# Fitting a minibinder to an Lrp/AsnC family regulator

The surface this binder covers is largely hydrophobic. It spans strands bearing Leu62, Leu63, Thr131 and Leu133, a helix bearing Pro111, Leu114 and Glu115, and a loop bearing Leu135. It belongs to our target, an Lrp/AsnC family transcriptional regulator from Propionibacteriaceae.

Target sequence: MEDLDTQILSLLARDGRMSYTDIGKATGLSTSAAQQRVRRLEQRGVITGYRAIIDPAALGKLLTAFISVTTSDPLEDTDLPPRLAELPEVTACYSVAGRASYVVIAQVETPADLERVLTEIRVRGHANTETQLVLSVPFADRPLV

Starting binder, 94 residues: SSGKTRAEVIFEIIAWLVRMFKAGGLSLAAETPEQRKAEMMRVLVAFGKMFLQIARDEGDEALMERIMAEFEEAARQLGVSQEEIRRRLEEFLQ

Predicted structure:
Amino acid sequence: MEDLDTQILSLLARDGRMSYTDIGKATGLSTSAAQQRVRRLEQRGVITGYRAIIDPAALGKLLTAFISVTTSDPLEDTDLPPRLAELPEVTACYSVAGRASYVVIAQVETPADLERVLTEIRVRGHANTETQLVLSVPFADRPLV
Amino acid sequence: SSGKTRAEVIFEIIAWLVRMFKAGGLSLAAETPEQRKAEMMRVLVAFGKMFLQIARDEGDEALMERIMAEFEEAARQLGVSQEEIRRRLEEFLQ
């Protein structure tokens, strides 16, 4: 017998708007039982959220950049990620191993916006940056399960 | 949200790419001048395809012609082949 929680996660990973009734039909659960299981997955933090997946171009955000950040003092750079989270153009920040300390993803409308993000990182982070422009996205946001 | 039209943003990005290539401000995988020209062409073609697709989805033939002309001019300014960029972008539109 398959794990019902895994089946529910797979359904919702492909269609986050699937109704509890339709989840129940797909899993053999009643609507109320499906709802209870989904609520539990949310409460346990297995499901961390729901959001629309939006084409950045539809919002006029035509530039996407990966920014490798190398801090000058790695022992005293713990404040950088929270500061970057305040910038709406910064959609991801990863702490990475290797030469860089972080990889930051910026998605911006104008070149001036990108330059502003770079300046914030360099000045506030006391850091060097290397910028890679994203040329295309062959795929992203595929279901995890 | 900037108050700029999509066309204005597109042309700002093209001009910015030329400036950044001339200033050496973009990370490119290039050890020789020939490799650098190839990488610049690859980036220009990628943005050209993106912008032409936007204009095509909107049915804006005049914007498509302007985008093509701007990328040919960008190629001229960077010393890469105008004929090659036109060929590759026209191929994409097929």

The binder's first helix presents Ile13 and Trp16 to this surface, and its second presents Ala46 and Phe47. In the loop between them, Ser27 pairs its backbone with the target's Thr131. Throughout, residues numbered 54 or lower are the binder's, and those numbered 57 or higher are the target's.

All structures and outcomes here are computed, not measured. Each mutant is built from and compared with the baseline, the best design so far.

## Mutant 1

Would S1F/L17Y/F47M be worth keeping?

Prediction: No, binding declines sharply. Phe47 lies against the target's Leu63, Leu133 and Leu135, whereas Met47 only grazes Leu135. Tyr17 gains a hold on Leu133, but the binder's Leu26 and Arg42 lose their contacts, and Phe1 stays peripheral. A flexible methionine probably fills this patch less well than a ring.

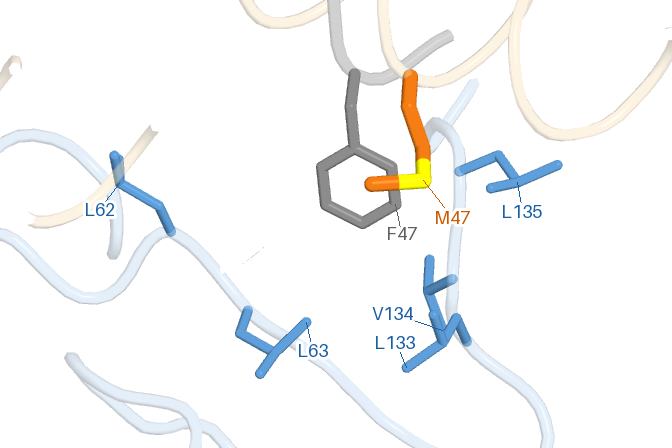
F47M near Leu63, Leu133 and Leu135, with the old side chain gray, the new one orange and target residues blue. In every panel, a dashed line is a polar contact in that particular model; the discussion ignores those that don't recur across predictions.

## Mutant 2

R6Q/L17M/F51N: good idea or bad idea for binding?

Prediction: Bad idea; binding drops steeply. Gln6 loses the hydrogen bond from Arg6 to the target's Ala57 backbone, and Met17 loses a faint touch on Leu133. Small, polar Asn51 hardly reaches Leu62, which Phe51 covers, so lost hydrophobic contact may contribute.

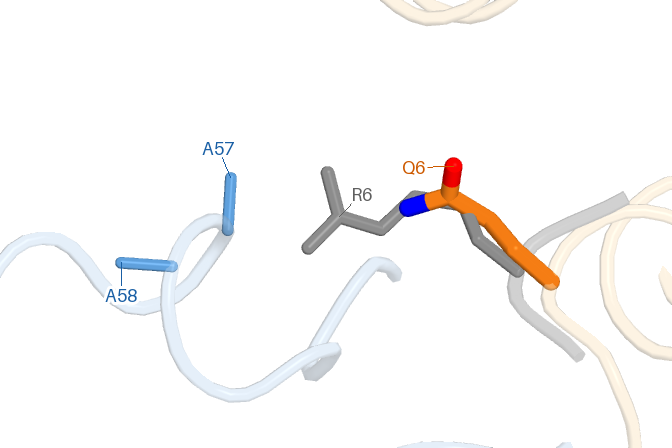
R6Q near the target's Ala57 and Ala58.

## Mutant 3

Does R6K/W16F/F47Y push affinity up or down?

Prediction: Neither, it seems. Lys6 also loses the Ala57 bond, which suggests that bond is dispensable. Phe16 keeps tryptophan's contacts with Leu63, Pro111 and Leu114, but not Leu133 or the Glu115 hydrogen bond. Tyr47 trades Leu133 for a hydrogen bond to the Val134 backbone. Both positions remain aromatic, perhaps explaining the tolerance.

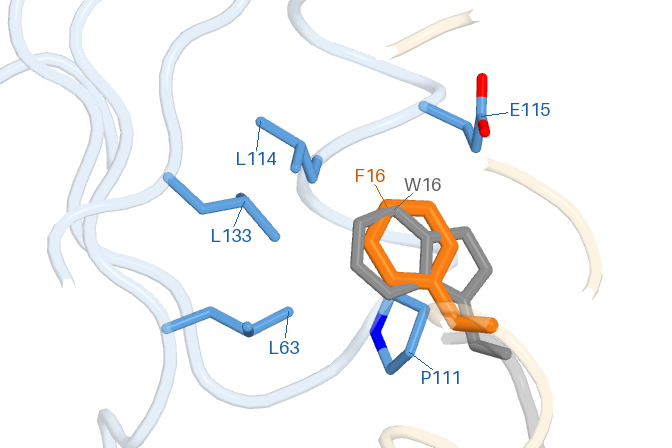
W16F among the target's Leu63, Pro111, Leu114, Glu115 and Leu133.

## Mutant 4

Does E12T/W16M/A46I make the binder less effective?

Prediction: Yes, far less, and the binder cannot be reliably placed. The edits remove Trp16's broad ring, enlarge Ala46 beside Leu135, and shorten Glu12 at the rim. The first two are plausible causes, but the new contacts are unknown.

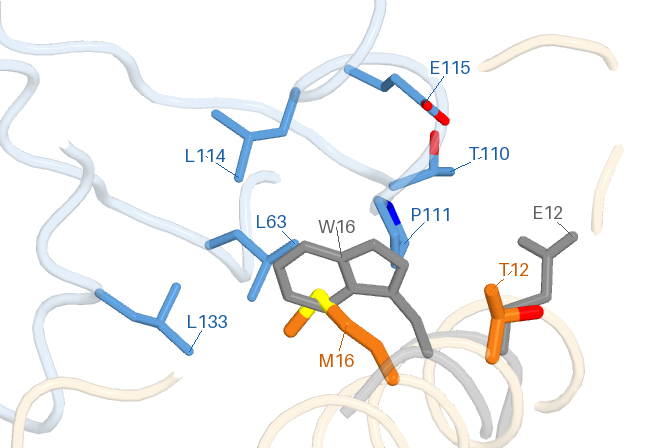
W16M and E12T near the target's Leu63, Thr110, Pro111 and Leu114.

## Mutant 5

If E12G/I13K/F51M were adopted, would binding benefit?

Prediction: No, it declines greatly, and the binding arrangement is uncertain. Ile13 normally nestles among Leu62, Leu63 and Pro111, an unfavorable setting for lysine's charge. Gly12 could also loosen the first helix, while Met51 removes a ring from beside Leu62.

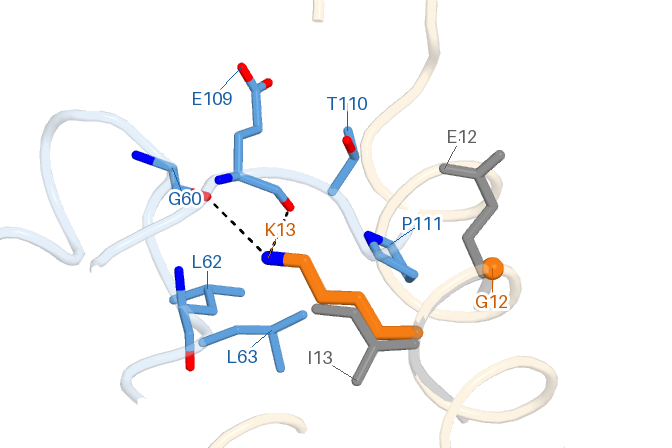
I13K and E12G near the target's Leu62, Leu63 and Pro111.

## Mutant 6

Is I14P/G25E/M50R a good idea or a bad one?

Prediction: A good one; affinity rises. Where Gly25 has no steady contact, Glu25 forms a salt bridge with the target's Arg122. Arg50 replaces methionine's glancing contacts with a hydrogen bond to the Leu62 backbone. Val9 now meets Leu62 and Thr110, while Phe51 and Ile54 leave Leu62. Position 14 stays off the target. The new polar pairings probably help, and all three edits enter the baseline.

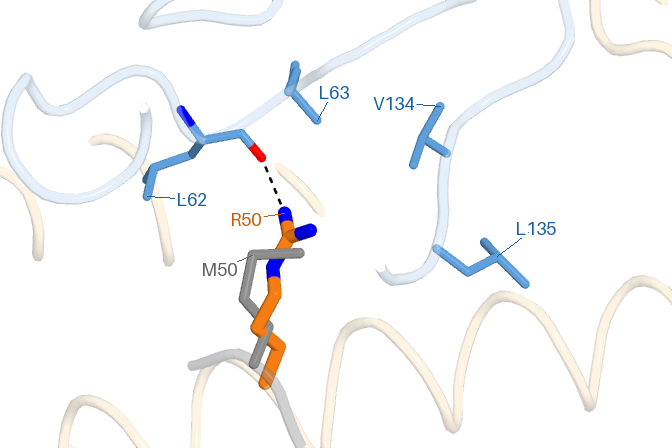
M50R near the target's Leu62, Leu63, Val134 and Leu135.

## Mutant 7

Which way does V9I/W16F/A29P move affinity?

Prediction: Neither way, apparently. Ile9 adds Glu109 to valine's contacts, while Phe16 gives up Leu133 and meets Glu115 without a hydrogen bond. Position 29 has no steady contact either way. Elsewhere, Ser2 bonds to Glu109, Glu12 reaches Pro111 and Met20 reaches Leu118. More contacts need not mean a better design, and the baseline stays.

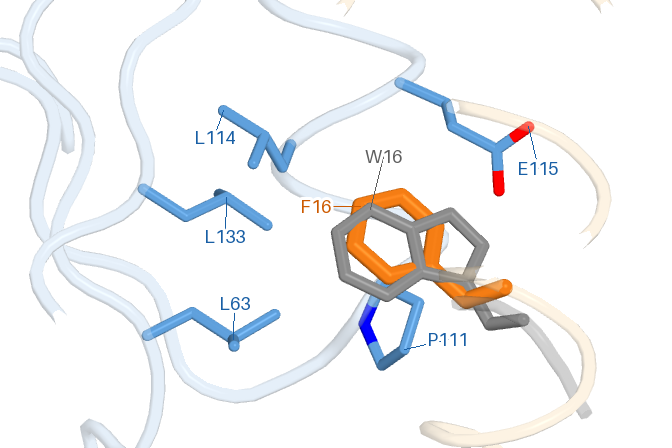
W16F beside the target's Leu63, Pro111, Leu114 and Glu115.

## Mutant 8

Does M20D/R42K/F47V weaken the binder?

Prediction: Yes, greatly. Asp20 puts a negative charge near the target's negative Glu115, where methionine is neutral. Short Val47 loses Leu63 and only brushes Leu133 and Leu135. Lys42 preserves arginine's Leu135 contact, so repulsion and an underfilled patch are the likelier causes.

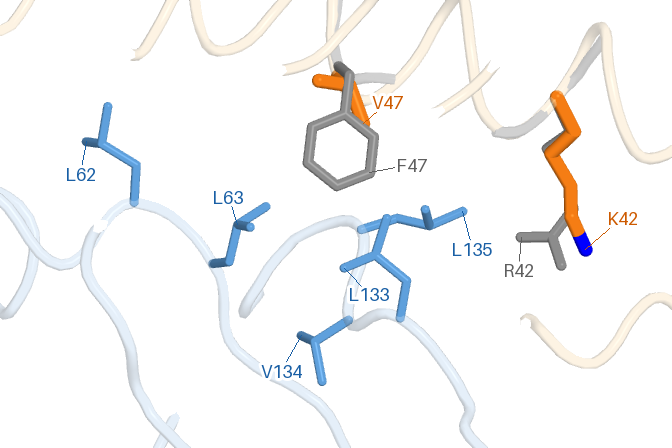
F47V and R42K near the target's Leu63, Leu133 and Leu135.

## Mutant 9

Is R6Q/I13V/A46L worth adopting?

Prediction: No, binding declines severely. Val13 is just one carbon smaller than isoleucine, yet it loses Leu62 and Leu63, keeping only Pro111. Gln6 still rests on Leu62, as Arg6 does in this baseline, and Leu46 still meets Leu135. Lost reach at 13 may matter, as may added bulk at 46.

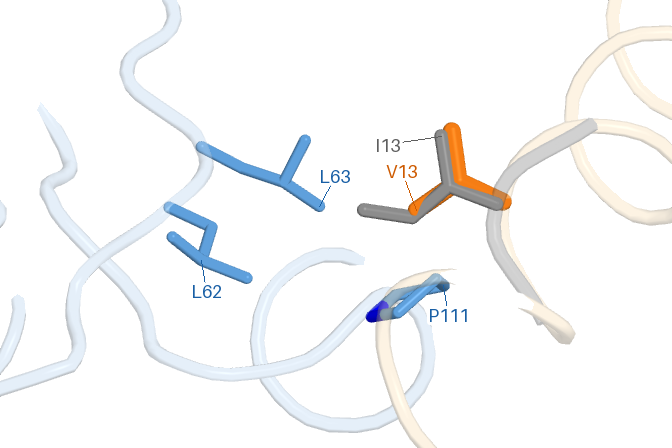
I13V near the target's Leu62, Leu63 and Pro111.

## Mutant 10

Good or bad for binding: R19I/E25S/A46M?

Prediction: Bad; binding drops. Ser25 is short and uncharged, so the Arg122 salt bridge gives way to a faint contact with Thr131, a plausible cause. Met46 meets Leu135 as alanine does, and neither residue at 19 steadily contacts the target.

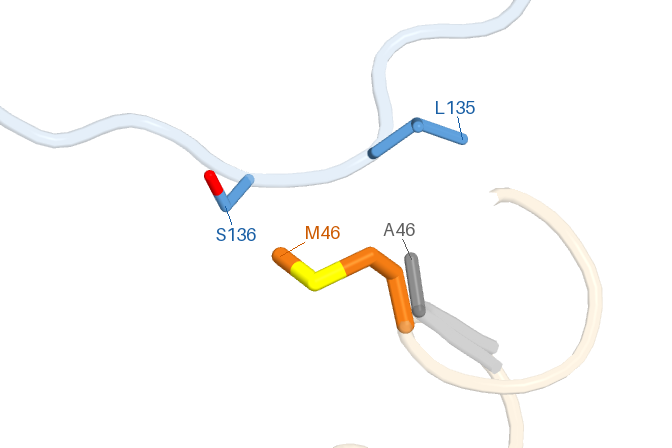
A46M beside the target's Leu135 and Ser136.

## Mutant 11

Would you expect W16F/A46Y/R50E to send affinity up or down?

Prediction: Down. Glu50 cannot donate arginine's hydrogen bond to the Leu62 backbone. Tyr46 adds a bond to the Leu135 backbone, but the binder's Val43 loses that leucine. Phe16 sits as in mutant 7, again with new contacts for Glu12 and Met20, so suspicion falls on positions 46 and 50.

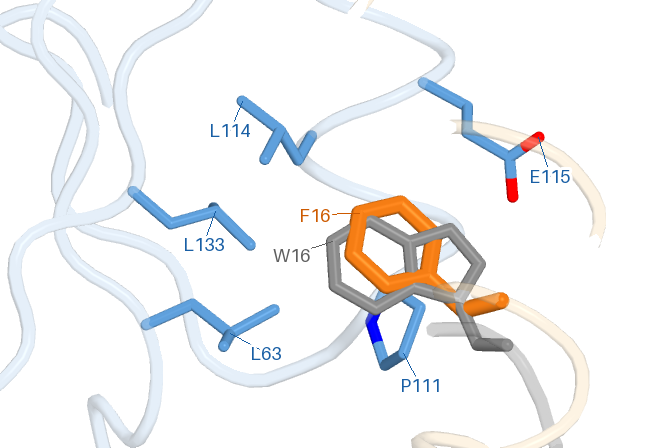
W16F near the target's Leu63, Pro111, Leu114 and Leu133.

## Mutant 12

Does V9I/W16F/K49E render the binder less effective?

Prediction: No, more effective. Ile9 again extends to Glu109, and Phe16 lies against Leu63, Pro111, Leu114 and Glu115. Met20 gains Leu118 and Thr131, and Glu25 gains Leu118, while Leu26 leaves Thr131. Mutant 7 differs only at 29 and 49, neither of which steadily touches the target, so contacts do not readily explain the different outcome. All three edits join the baseline.

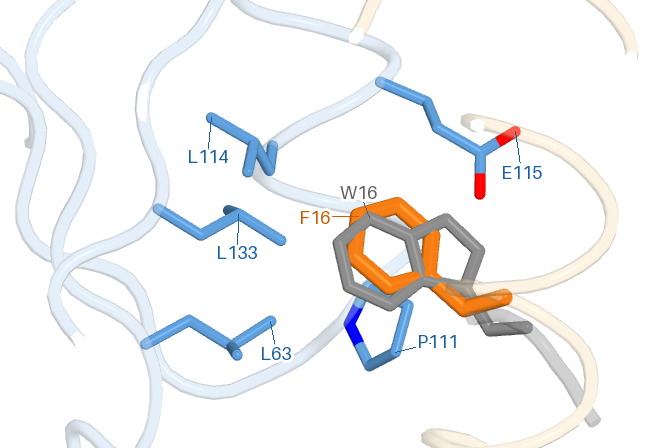
W16F facing the target's Leu63, Pro111, Leu114 and Glu115.

## Mutant 13

Would S1I/F16Q/L26M be worth carrying forward?

Prediction: No, binding declines steeply. Of the ring's partners, polar Gln16 retains only Pro111. Ile9 also loses Leu62, and Met20 shifts from Leu118 to Leu114. Ile1 remains marginal and Met26 keeps Leu133, which points toward position 16.

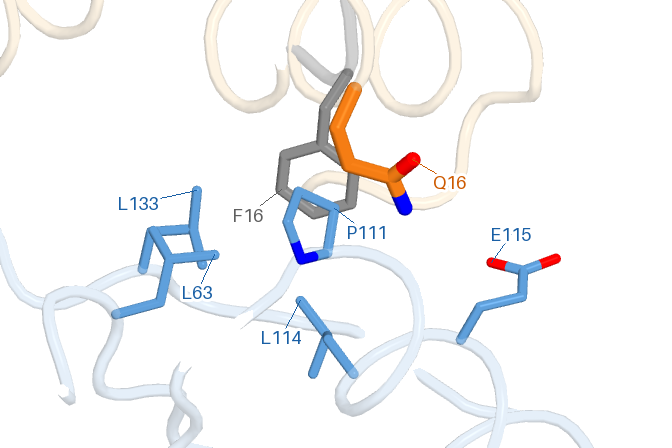
F16Q near the target's Leu63, Pro111, Leu114 and Glu115.

## Mutant 14

How about I9R/R19T/A46V, good idea or bad?

Prediction: Bad; binding drops a long way. Arg9 keeps Thr110 but loses Leu62 and Glu109, and Ser2 loses its backbone bond to Glu109. In this baseline Arg19 forms a salt bridge with Glu115, which Thr19 cannot replace. Val46 still meets Leu135. New contacts at Glu12, Leu26 and Arg50 apparently fail to compensate.

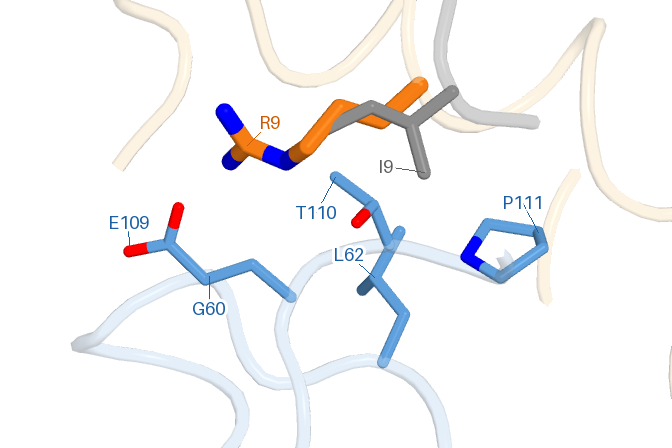
I9R near the target's Leu62, Glu109 and Thr110.

## Mutant 15

Does S1V/R19Q/R50E raise or lower affinity?

Prediction: It lowers it. Neutral Gln19 only skims Glu115, and Glu50 exchanges the Leu62 backbone bond for a slight touch on Leu135. Val1, like serine, hardly engages Glu109. Losing either arginine's pairing could account for the decline.

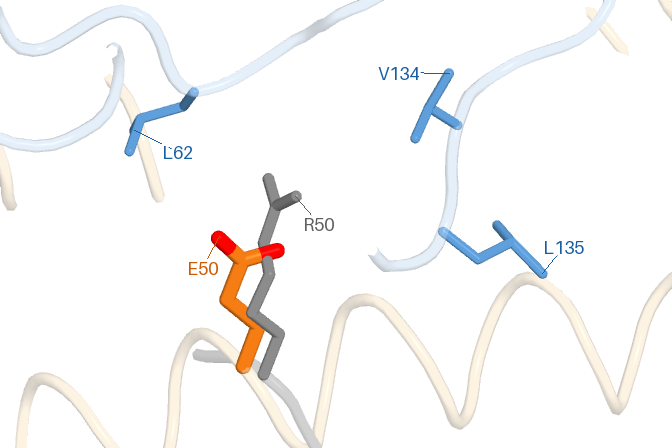
R50E near the target's Leu62, Val134 and Leu135.

## Mutant 16

Is the binder less effective with I9N/F16I/F47M?

Prediction: Yes, much less. Asn9 trades isoleucine's nonpolar contacts for a hydrogen bond to the Glu109 backbone. Ile16 loses Leu63 and Leu114, and Met47 keeps only Leu135. Neither position now reaches Leu63, suggesting that hydrophobic character alone cannot replace the rings' shape.

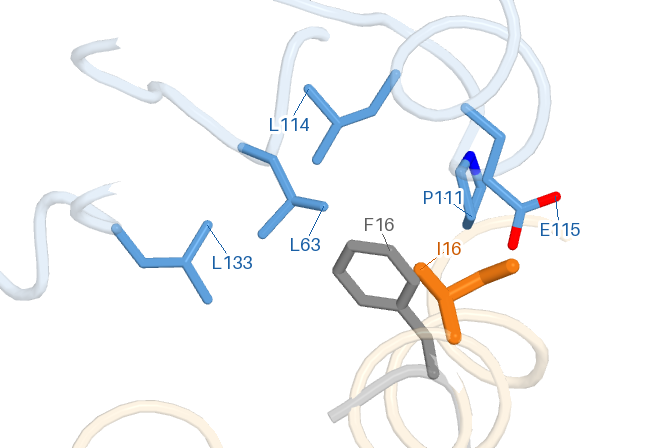
F16I near the target's Leu63, Pro111, Leu114 and Glu115.

## Mutant 17

Should F16N/L17A/E25P be kept for binding's sake?

Prediction: No, binding declines heavily, and no dependable arrangement emerges. Baseline Glu25 pairs with Arg122 and hydrogen-bonds to Thr129 and Thr131, partly through its backbone. Proline has neither the charge nor a backbone NH. Asn16 also removes a central ring, and Ala17 trims a leucine near Leu133, so the cause is unresolved.

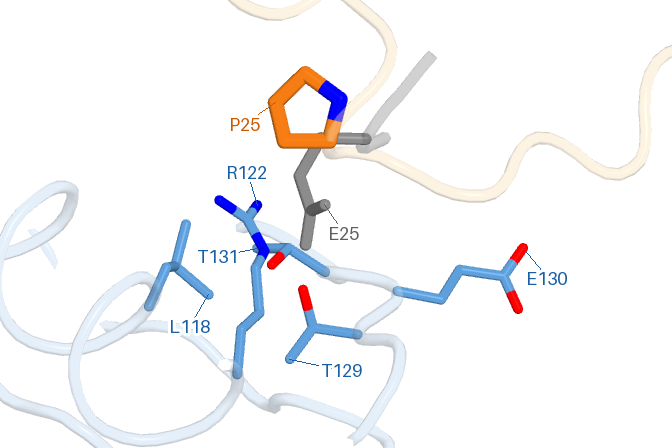
E25P, laid onto the baseline's pose, near the target's Arg122, Thr129 and Thr131.

## Mutant 18

Is F16M/F47L/R50Y good news or bad for binding?

Prediction: Bad; binding drops sharply. Met16 keeps Leu63 and Pro111 but loses Leu114 and Glu115, and Leu47 retains only Leu135. Tyr50 grazes Ala57 and Leu62 without arginine's hydrogen bond. Phe51 regains Leu62 as Ile9 leaves it. Again, nonaromatic replacements seem to cover too little.

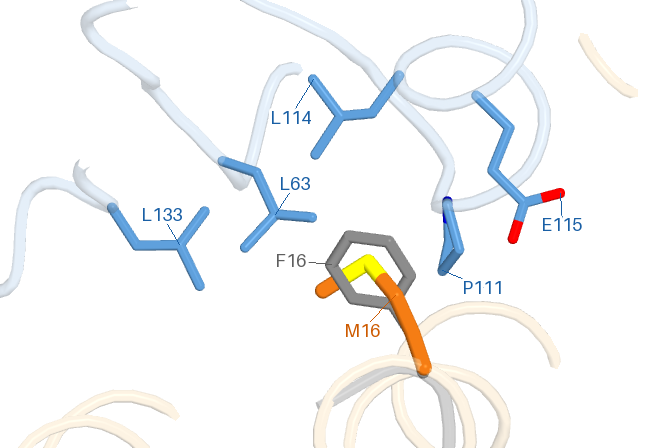
F16M near the target's Leu63, Pro111, Leu114 and Glu115.

## Mutant 19

Does affinity go up or down with K4N/R19N/F47W?

Prediction: Far down. Trp47 keeps Leu63 but loses Leu133 and Leu135, so a larger ring may fit poorly here. Asn19 also forfeits the Glu115 salt bridge, while Asn4 merely shifts a faint contact from Glu109 to Thr110.

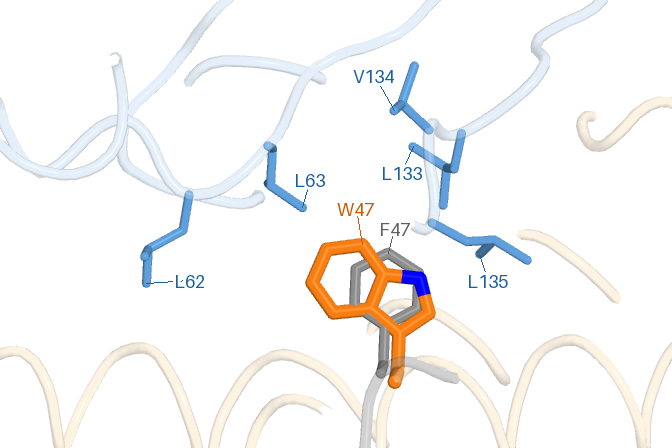
F47W near the target's Leu63, Leu133 and Leu135.

## What this target wants

The best design is mutant 12, carrying V9I/I14P/W16F/G25E/K49E/M50R. It is predicted to bind far better than the starting design, with a confidently modelled interface.

Final binder: SSGKTRAEIIFEIPAFLVRMFKAGELSLAAETPEQRKAEMMRVLVAFGERFLQIARDEGDEALMERIMAEFEEAARQLGVSQEEIRRRLEEFLQ

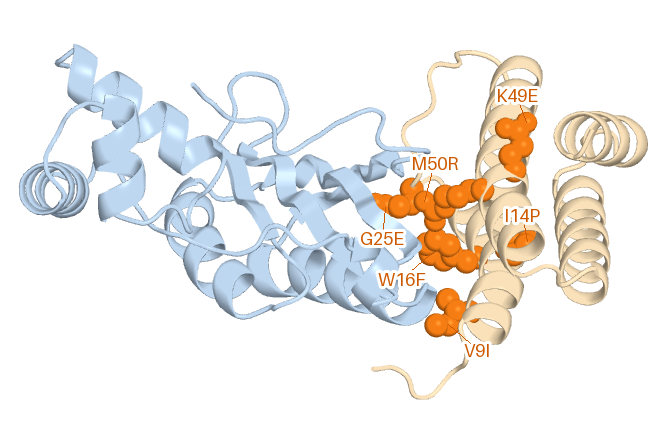
The final complex, with the target pale blue, the binder pale orange and side chains that differ from the start as orange spheres.

Because edits come in groups, preferences at single positions are inferences. The predictions favor a hydrophobic center with aromatic rings on both helices. Binder position 16 suits phenylalanine or tryptophan against the target's Leu63, Pro111 and Leu114. Position 47 suits phenylalanine across Leu63, Leu133 and Leu135, with tyrosine apparently tolerated. Isoleucine at 13 and isoleucine or valine at 9 cover Leu62, Met20 covers Leu118, and small Ala46 sits beside Leu135.

Around that center, the predictions favor matched polar partners: Glu25 with the target's Arg122, Thr129 and Thr131, Arg19 with Glu115, and Arg50 with the Leu62 backbone. The binder's loop also pairs its backbone with the strand at Thr131.

They disfavor nonaromatic residues at 16 or 47, tryptophan at 47, polar or charged residues at 9, valine or lysine at 13, and anything larger than alanine at 46. They also weigh against placing an acid near Glu115 or giving up the pairings at 19, 25 and 50.